Our starting design was a 72-residue minibinder, set against strands and loops of an Activator of Hsp90 ATPase-like protein from Hyphomicrobiales.

The target: MEVSAEVRWFWETDVPPELNDWFVNSSMHLFPPGGEELREDVYLHDPKQVELGVKARGEKPGLEVKGLVGRAGPLSEGAFHGEIEIWTKWTSRILTLPAATIVTSKARWLRKFDTGEGAPREIELNAKCKPVREDLPVRGCNVELTTIKTDDGKVAWTFGFEAFGKLDEVCEQLRAVAASMSARQPPDFGHPSLKSYPAWLAER

The starting binder: DDFDFDYFMRFDFDDDDGDRFLEIRIGADGLLRIRFRNSDGNVSYYDFDDDDDDDDIDAIFDAIFLDLLFLR

All structures and effects here came from computation, not from experiment.

The binder's first strand ran along the target, with Phe8 hydrogen-bonded, backbone to backbone, to target Val69. Tyr7, Met9 and Phe11 lay against the surrounding surface, and Ile24 and Ile26 reached that same valine from the second strand. The binder's helix covered a patch running from target Trp90 to Pro98.

Each mutant was made from the best design so far, which I'll call the template. At the outset, that was the starting design.

## Mutant 1: positions 7 and 61

With Tyr7Leu and Phe61Val, the modelled complex seemed far more loosely bound. Tyr7 had rested against target Val69, Gly70, Ile86 and Leu167, and Phe61, in the helix, against target Met1 and Trp90. The mutant could not be placed reliably. Smaller side chains may have left either patch underfilled.

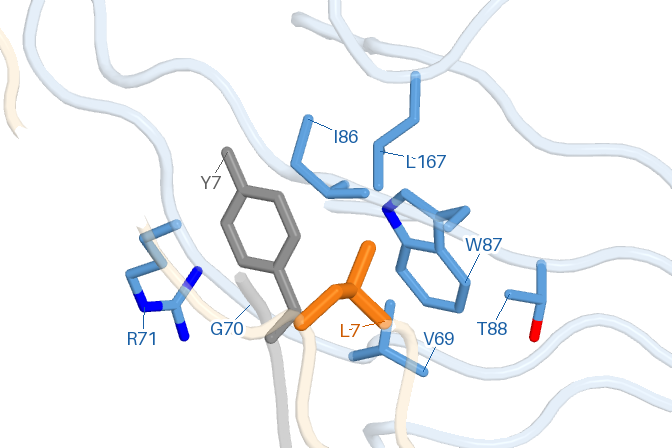
Tyr7Leu laid onto the template's pose, with the old side chain gray, the new one orange, and target residues including Val69, Ile86 and Leu167 blue. In every panel, a dashed line is a polar contact in that particular model; the description keeps to bonds found in a majority of the models.

## Mutant 2: positions 8 and 15

Predicted binding by the Phe8Met, Asp15Glu variant resembled that of the template. Methionine kept the backbone bond to target Val69, which needs no particular side chain. In the loop after the first strand, position 15 lost its salt bridge to target Lys48, suggesting that this pairing mattered little. Neither swap was kept.

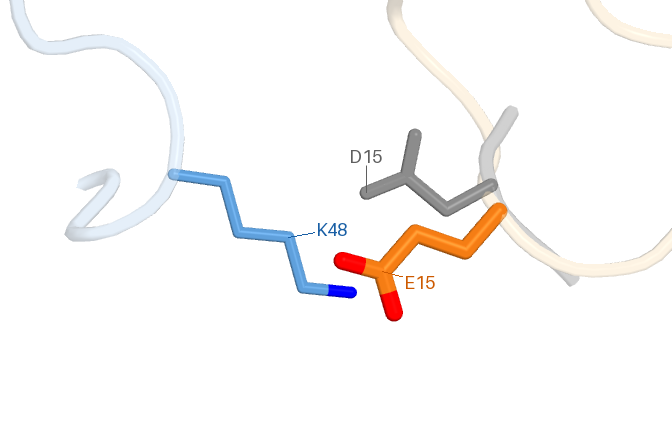
Asp15Glu beside target Lys48.

## Mutant 3: positions 7 and 15

Applied to the template, Tyr7Met and Asp15Glu were predicted to disfavor binding. Met7 still reached target Val69 and Leu167, but not Gly70 or Ile86, while Glu15 kept the salt bridge this time. Since Asp15Glu had just been tolerated, the missing tyrosine ring was the likelier cause.

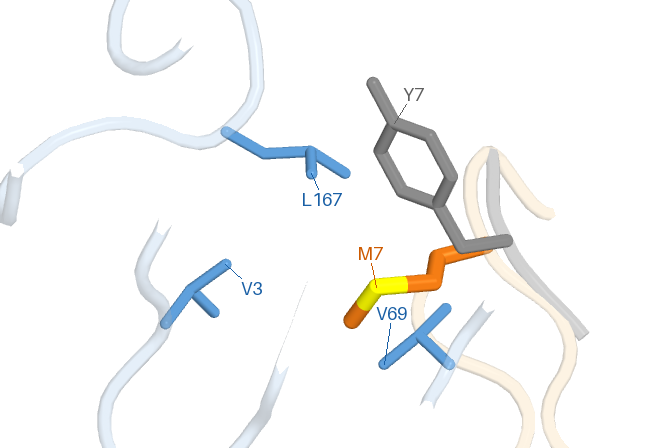
Tyr7Met near target Val3, Val69 and Leu167, with the old binder laid onto the new pose.

## Mutant 4: positions 26 and 62

Carrying Ile26Leu and Asp62His, the binder was greatly impaired in predicted binding relative to the template. Ile26 had touched target Val69, Thr88 and Leu167, while Asp62, in the helix, had hydrogen-bonded to target Ser92. No trustworthy pose emerged, so altered branching and a disrupted hydrogen bond were only possible explanations.

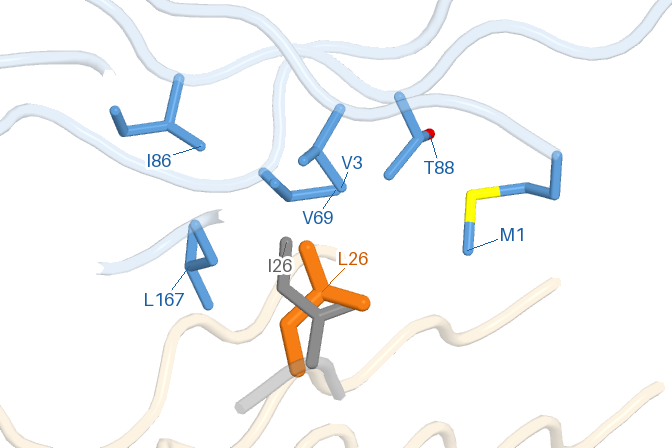
Ile26Leu among target residues including Val69, Thr88 and Leu167.

## Mutant 5: positions 9 and 11

With Met9Gln and Phe11Gln, the computed complex seemed more loosely bound. Both glutamines hydrogen-bonded to target Glu51, and Gln9 kept methionine's contacts. Position 11, however, let go of target Leu52 and Gly67. The new polar bonds apparently could not replace the surface that the ring had covered.

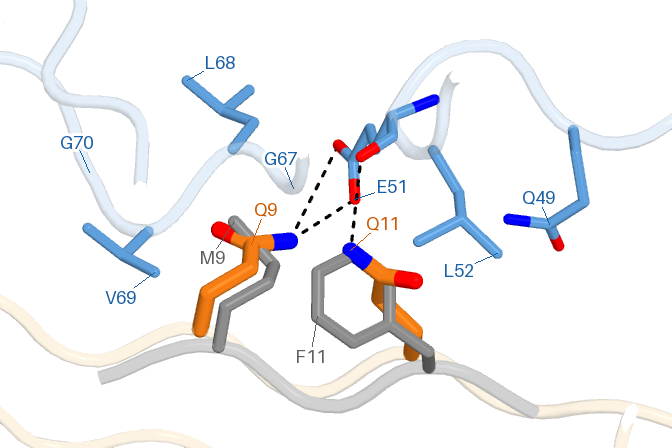
Met9Gln and Phe11Gln near target Glu51, Leu52, Gly67 and Val69.

## Mutant 6: positions 7 and 11

Predicted binding by the Tyr7Thr, Phe11Gln variant trailed far behind that of the template. Thr7 held on to target Val69 alone, and Gln11 again bonded to target Glu51 while losing Leu52 and Gly67. Removing both rings probably stripped the first strand of much of its nonpolar grip.

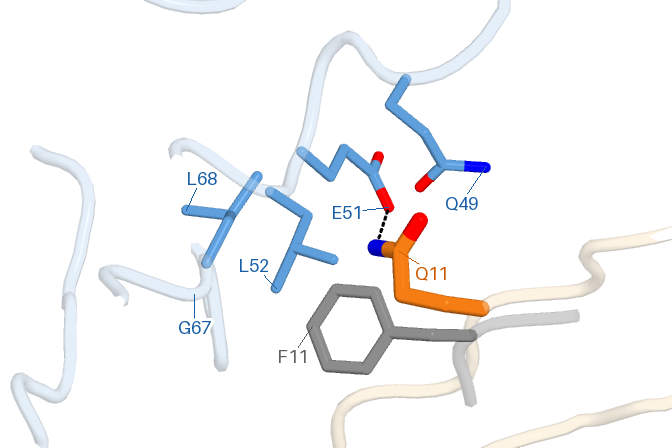
Phe11Gln with target Gln49, Glu51, Leu52, Gly67 and Leu68.

## Mutant 7: positions 13 and 27

Applied to the template, Phe13Asn and Gly27Ile strongly disfavored computed binding. Phe13, in the loop, had leaned on target Leu52, and Gly27, in the second strand, had only grazed target Leu167. The mutant's placement was uncertain. Either losing the ring or adding bulk in place of glycine could have been responsible.

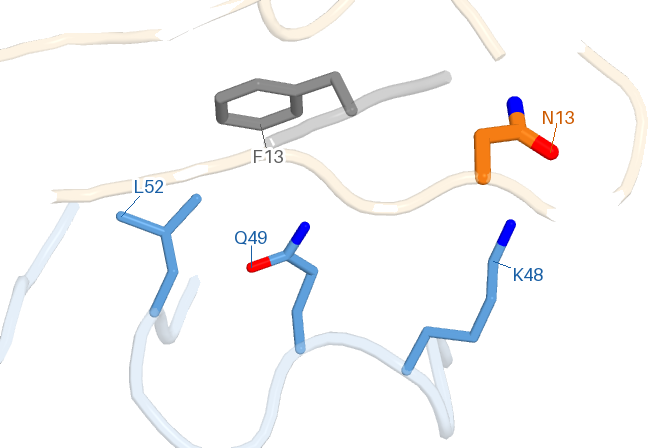
Phe13Asn laid onto the template's pose, near target Lys48, Gln49 and Leu52.

## Mutant 8: positions 26 and 58

Carrying Ile26Leu and Asp58Tyr, the binder was expected to bind less well than the template. Leu26 kept target Val69 but traded Thr88 and Leu167 for Met1. In the helix, Tyr58 merely brushed the target, as aspartate had. Leucine's shape may have suited position 26 poorly, although it was never tried alone.

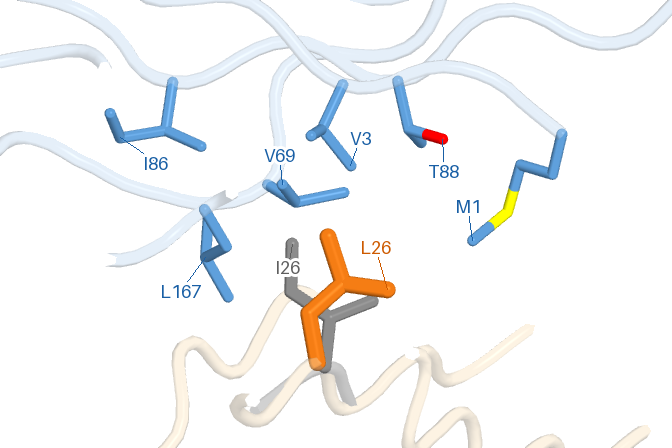
Ile26Leu with target Met1, Val69, Thr88 and Leu167.

## Mutant 9: positions 13 and 58

With Phe13Val and Asp58Glu, the modelled complex seemed more loosely bound. Glu58 gained a salt bridge and a hydrogen bond with target Arg93. But Val13 lost target Leu52, and nearby, the binder's Phe11 and Asp12 shed contacts too. Loosening that end of the strand plausibly outweighed the new charge pairing.

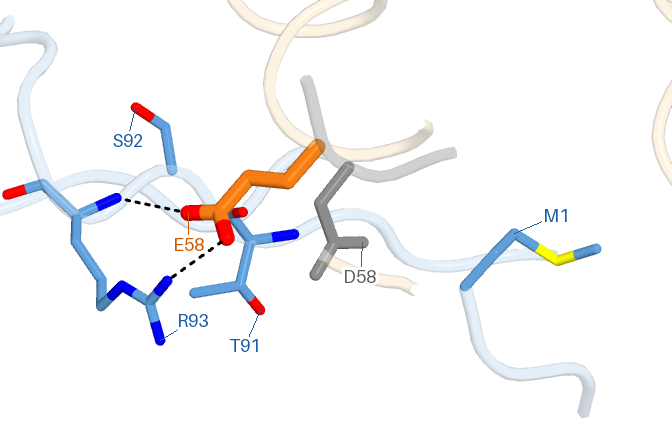
Asp58Glu near target Met1, Thr91, Ser92 and Arg93.

## Mutant 10: positions 8 and 70

Computed binding by the Phe8Tyr, Phe70Trp variant trailed that of the template. In the helix, Trp70 kept target Thr96 and Pro98, added Leu97, and hydrogen-bonded to the Thr96 backbone. Tyr8, though, lost the backbone bond to target Val69. Disturbed strand pairing may have cost more than the larger ring supplied.

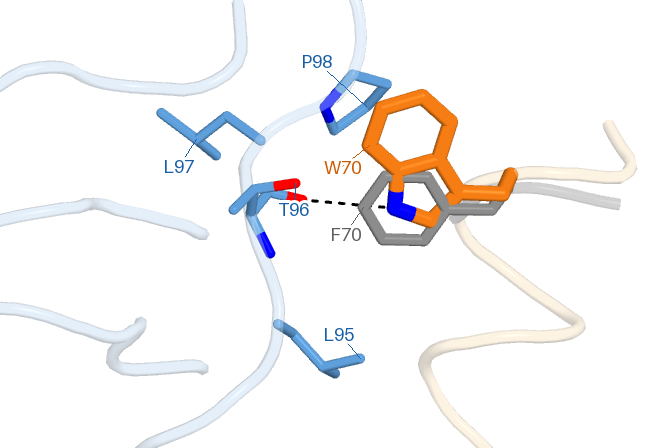
Phe70Trp against target Leu95, Thr96, Leu97 and Pro98.

## Mutant 11: positions 65 and 70

Applied to the template, Phe65Ile and Phe70Ser were predicted to disfavor binding heavily. Phe65 had covered target Val65 and Trp90, and Phe70 target Thr96 and Pro98. There was no dependable pose to inspect, but the helix probably needed at least one of these rings on that largely nonpolar surface.

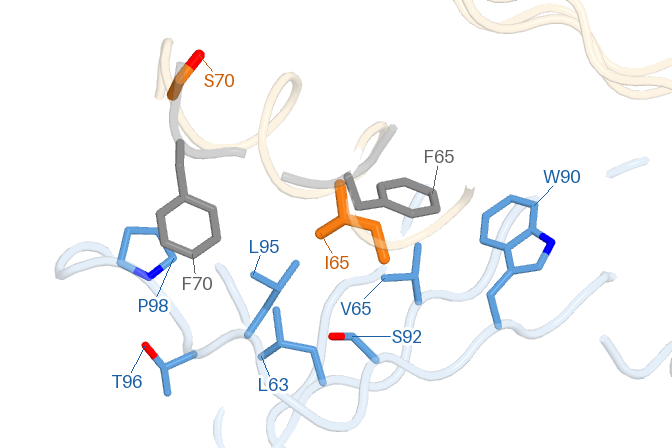
Phe65Ile and Phe70Ser with target Val65, Trp90, Thr96 and Pro98.

## Mutant 12: positions 8 and 12

Carrying Phe8Ser and Asp12Glu, the binder was improved in predicted binding relative to the template. Both first-strand positions bonded through their backbones as before, Ser8 to target Val69 and Glu12 to target Gln49. Next door, Met9 picked up target Glu51, and Phe13 target Gln49. Perhaps the strand settled more snugly, though neither swap could be credited alone. This mutant became the template.

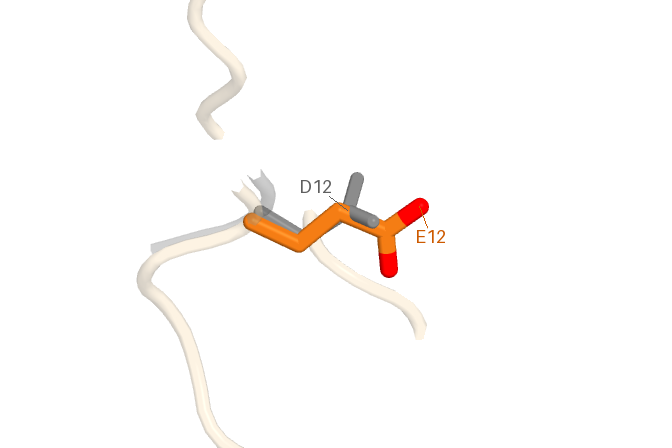
Asp12Glu, with no target residue close enough to be drawn.

## Mutant 13: positions 9 and 11

With Met9Phe and Phe11His, the predicted complex seemed much more loosely bound. Phe9 met the same target residues as methionine had. His11, however, left target Glu51, Leu52 and Gly67 for Gln49, and the binder's Glu12 lost its backbone bond. As with glutamine, a more polar side chain at 11 looked like the problem.

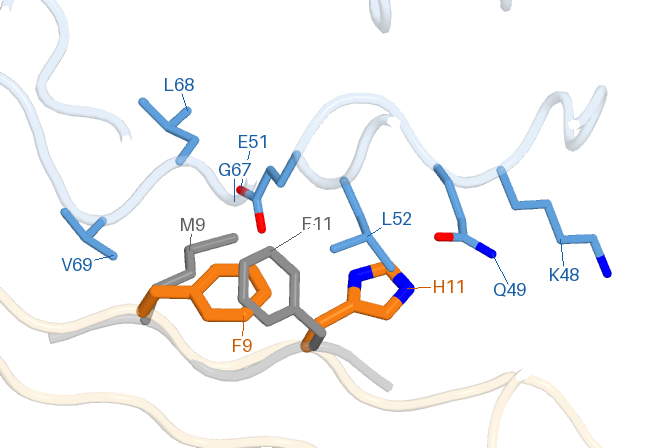
Met9Phe and Phe11His near target Gln49, Glu51, Leu52 and Val69.

## Mutant 14: positions 58 and 61

Modelled binding by the Asp58Asn, Phe61Met variant resembled that of the template. Position 58 stayed on the fringe, while Met61 kept target Trp90 and also reached Met1. A long, flexible nonpolar side chain apparently could stand in for this ring. The template stayed as it was.

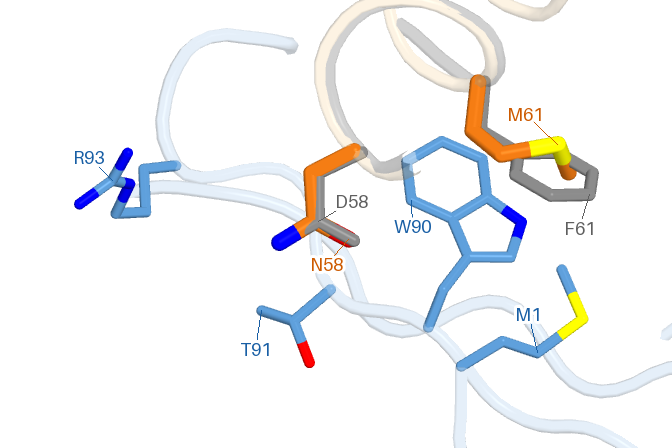
Asp58Asn and Phe61Met with target Met1, Trp90, Thr91 and Arg93.

## Mutant 15: positions 69 and 70

Applied to the template, Leu69Met and Phe70Gln disfavored predicted binding. In the template, both helix residues had rested on target Pro98. Met69 shifted to target Leu63 and Leu95, and Gln70 found no lasting partner. Uncovering the proline's nonpolar ring may explain the decline.

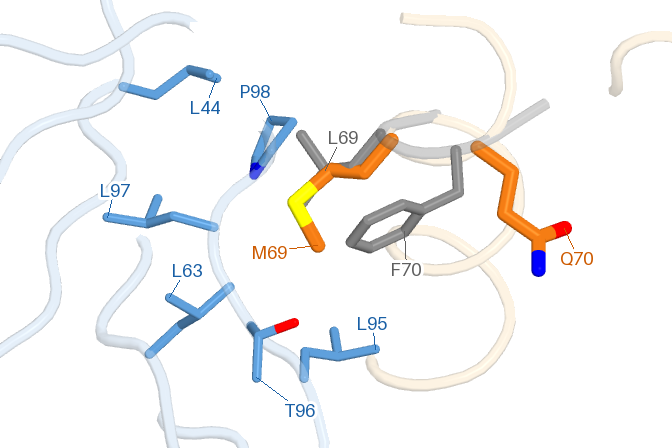
Leu69Met and Phe70Gln near target Leu63, Leu95 and Pro98.

## Mutant 16: positions 9 and 26

Carrying Met9Asn and Ile26Val, the binder was expected to bind better than the template. Asn9 stayed against target Val69 and now hydrogen-bonded to target Glu51 and the Leu68 backbone, where methionine had only made contact. The smaller Val26 kept target Leu167 but gave up Val69 and Thr88. The short amide's bonds offered a plausible explanation, though the swaps were not separated. Both joined Ser8 and Glu12 in the template.

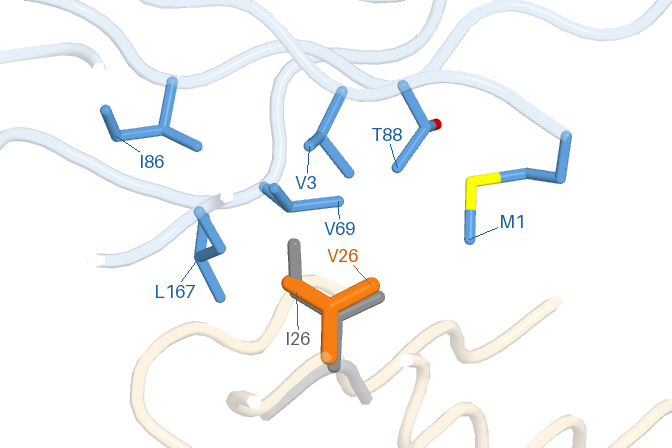
Ile26Val with target Val69, Thr88 and Leu167.

## Mutant 17: positions 28 and 29

With Ala28Leu and Asp29Asn, the computed complex seemed about as tightly bound. Leu28, in the second strand, reached target Leu167 and Asp168, but the binder's Val26 lost its hold on that leucine, so the changes may have cancelled. Loop position 29 still had no settled partner. Neither swap was carried forward.

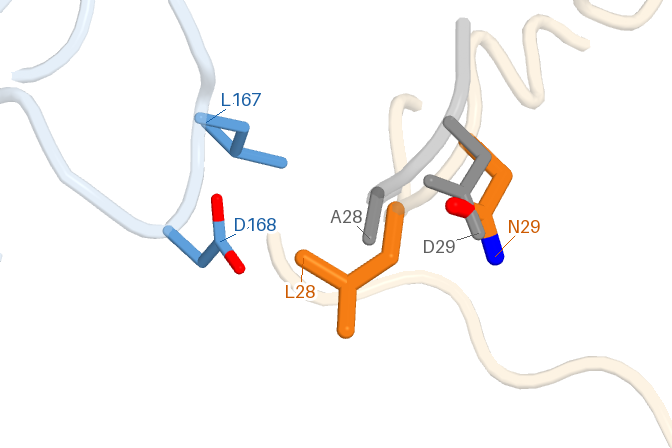
Ala28Leu and Asp29Asn with target Leu167 and Asp168.

## Mutant 18: positions 13 and 32

Predicted binding by the Phe13Val, Leu32Glu variant fell short of the template's. Val13 only skimmed target Leu52, and Glu32, in the third strand, lost leucine's contact with target Met1. Each swap gave up nonpolar contact, so either could have contributed.

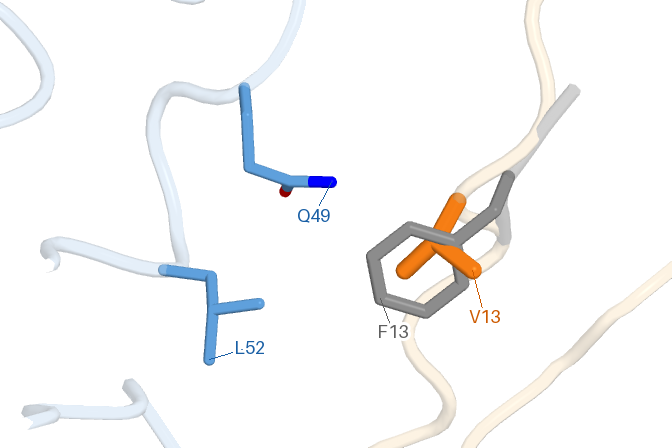
Phe13Val near target Gln49 and Leu52.

## The overall best design

The best design was mutant 16, carrying Phe8Ser, Met9Asn, Asp12Glu and Ile26Val. It was predicted to bind far better than the start, and its interface was modelled with confidence.

Its sequence: DDFDFDYSNRFEFDDDDGDRFLEIRVGADGLLRIRFRNSDGNVSYYDFDDDDDDDDIDAIFDAIFLDLLFLR

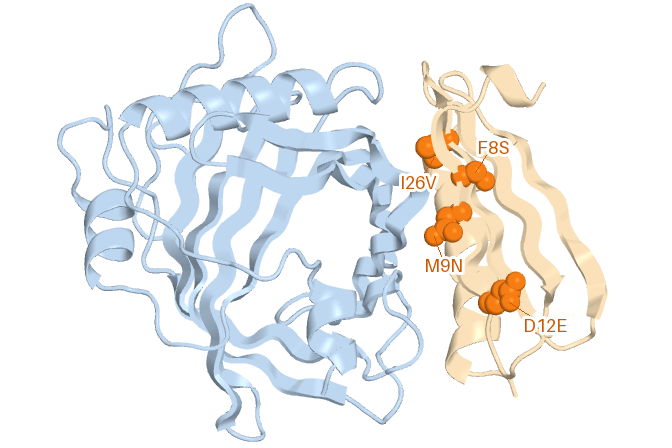
The whole final complex, with the target pale blue, the binder pale orange, and side chains that differ from the start as orange spheres.

So what did this target want? Swaps came in pairs, so the lessons for single positions are inferences. The predictions favored a first strand held by backbone bonds from positions 8 and 12 to target Val69 and Gln49, with serine and glutamate the best combination tried there. They also favored aromatic rings: Tyr7 against target Val69, Ile86 and Leu167, and Phe11 and Phe13 against target Leu52. Every mutant that replaced one of those fared worse.

Asparagine at 9, able to hydrogen-bond to target Glu51 and the Leu68 backbone, did well together with a small, beta-branched valine at 26. On the helix, the predictions favored keeping large nonpolar side chains: phenylalanine or methionine at 61 for target Trp90, Phe65 for target Leu52 and Val65, and Leu69 and Phe70 over target Pro98. The best design also retained Leu32 on target Met1 and Asp62 bonded to target Ser92.

The predictions argued against leucine at 26, against smaller or more polar residues at 7, 11, 13 and 70, and against disturbing the strand pairing. New hydrogen bonds and salt bridges did not rescue mutants that gave up the rings at 11 or 13.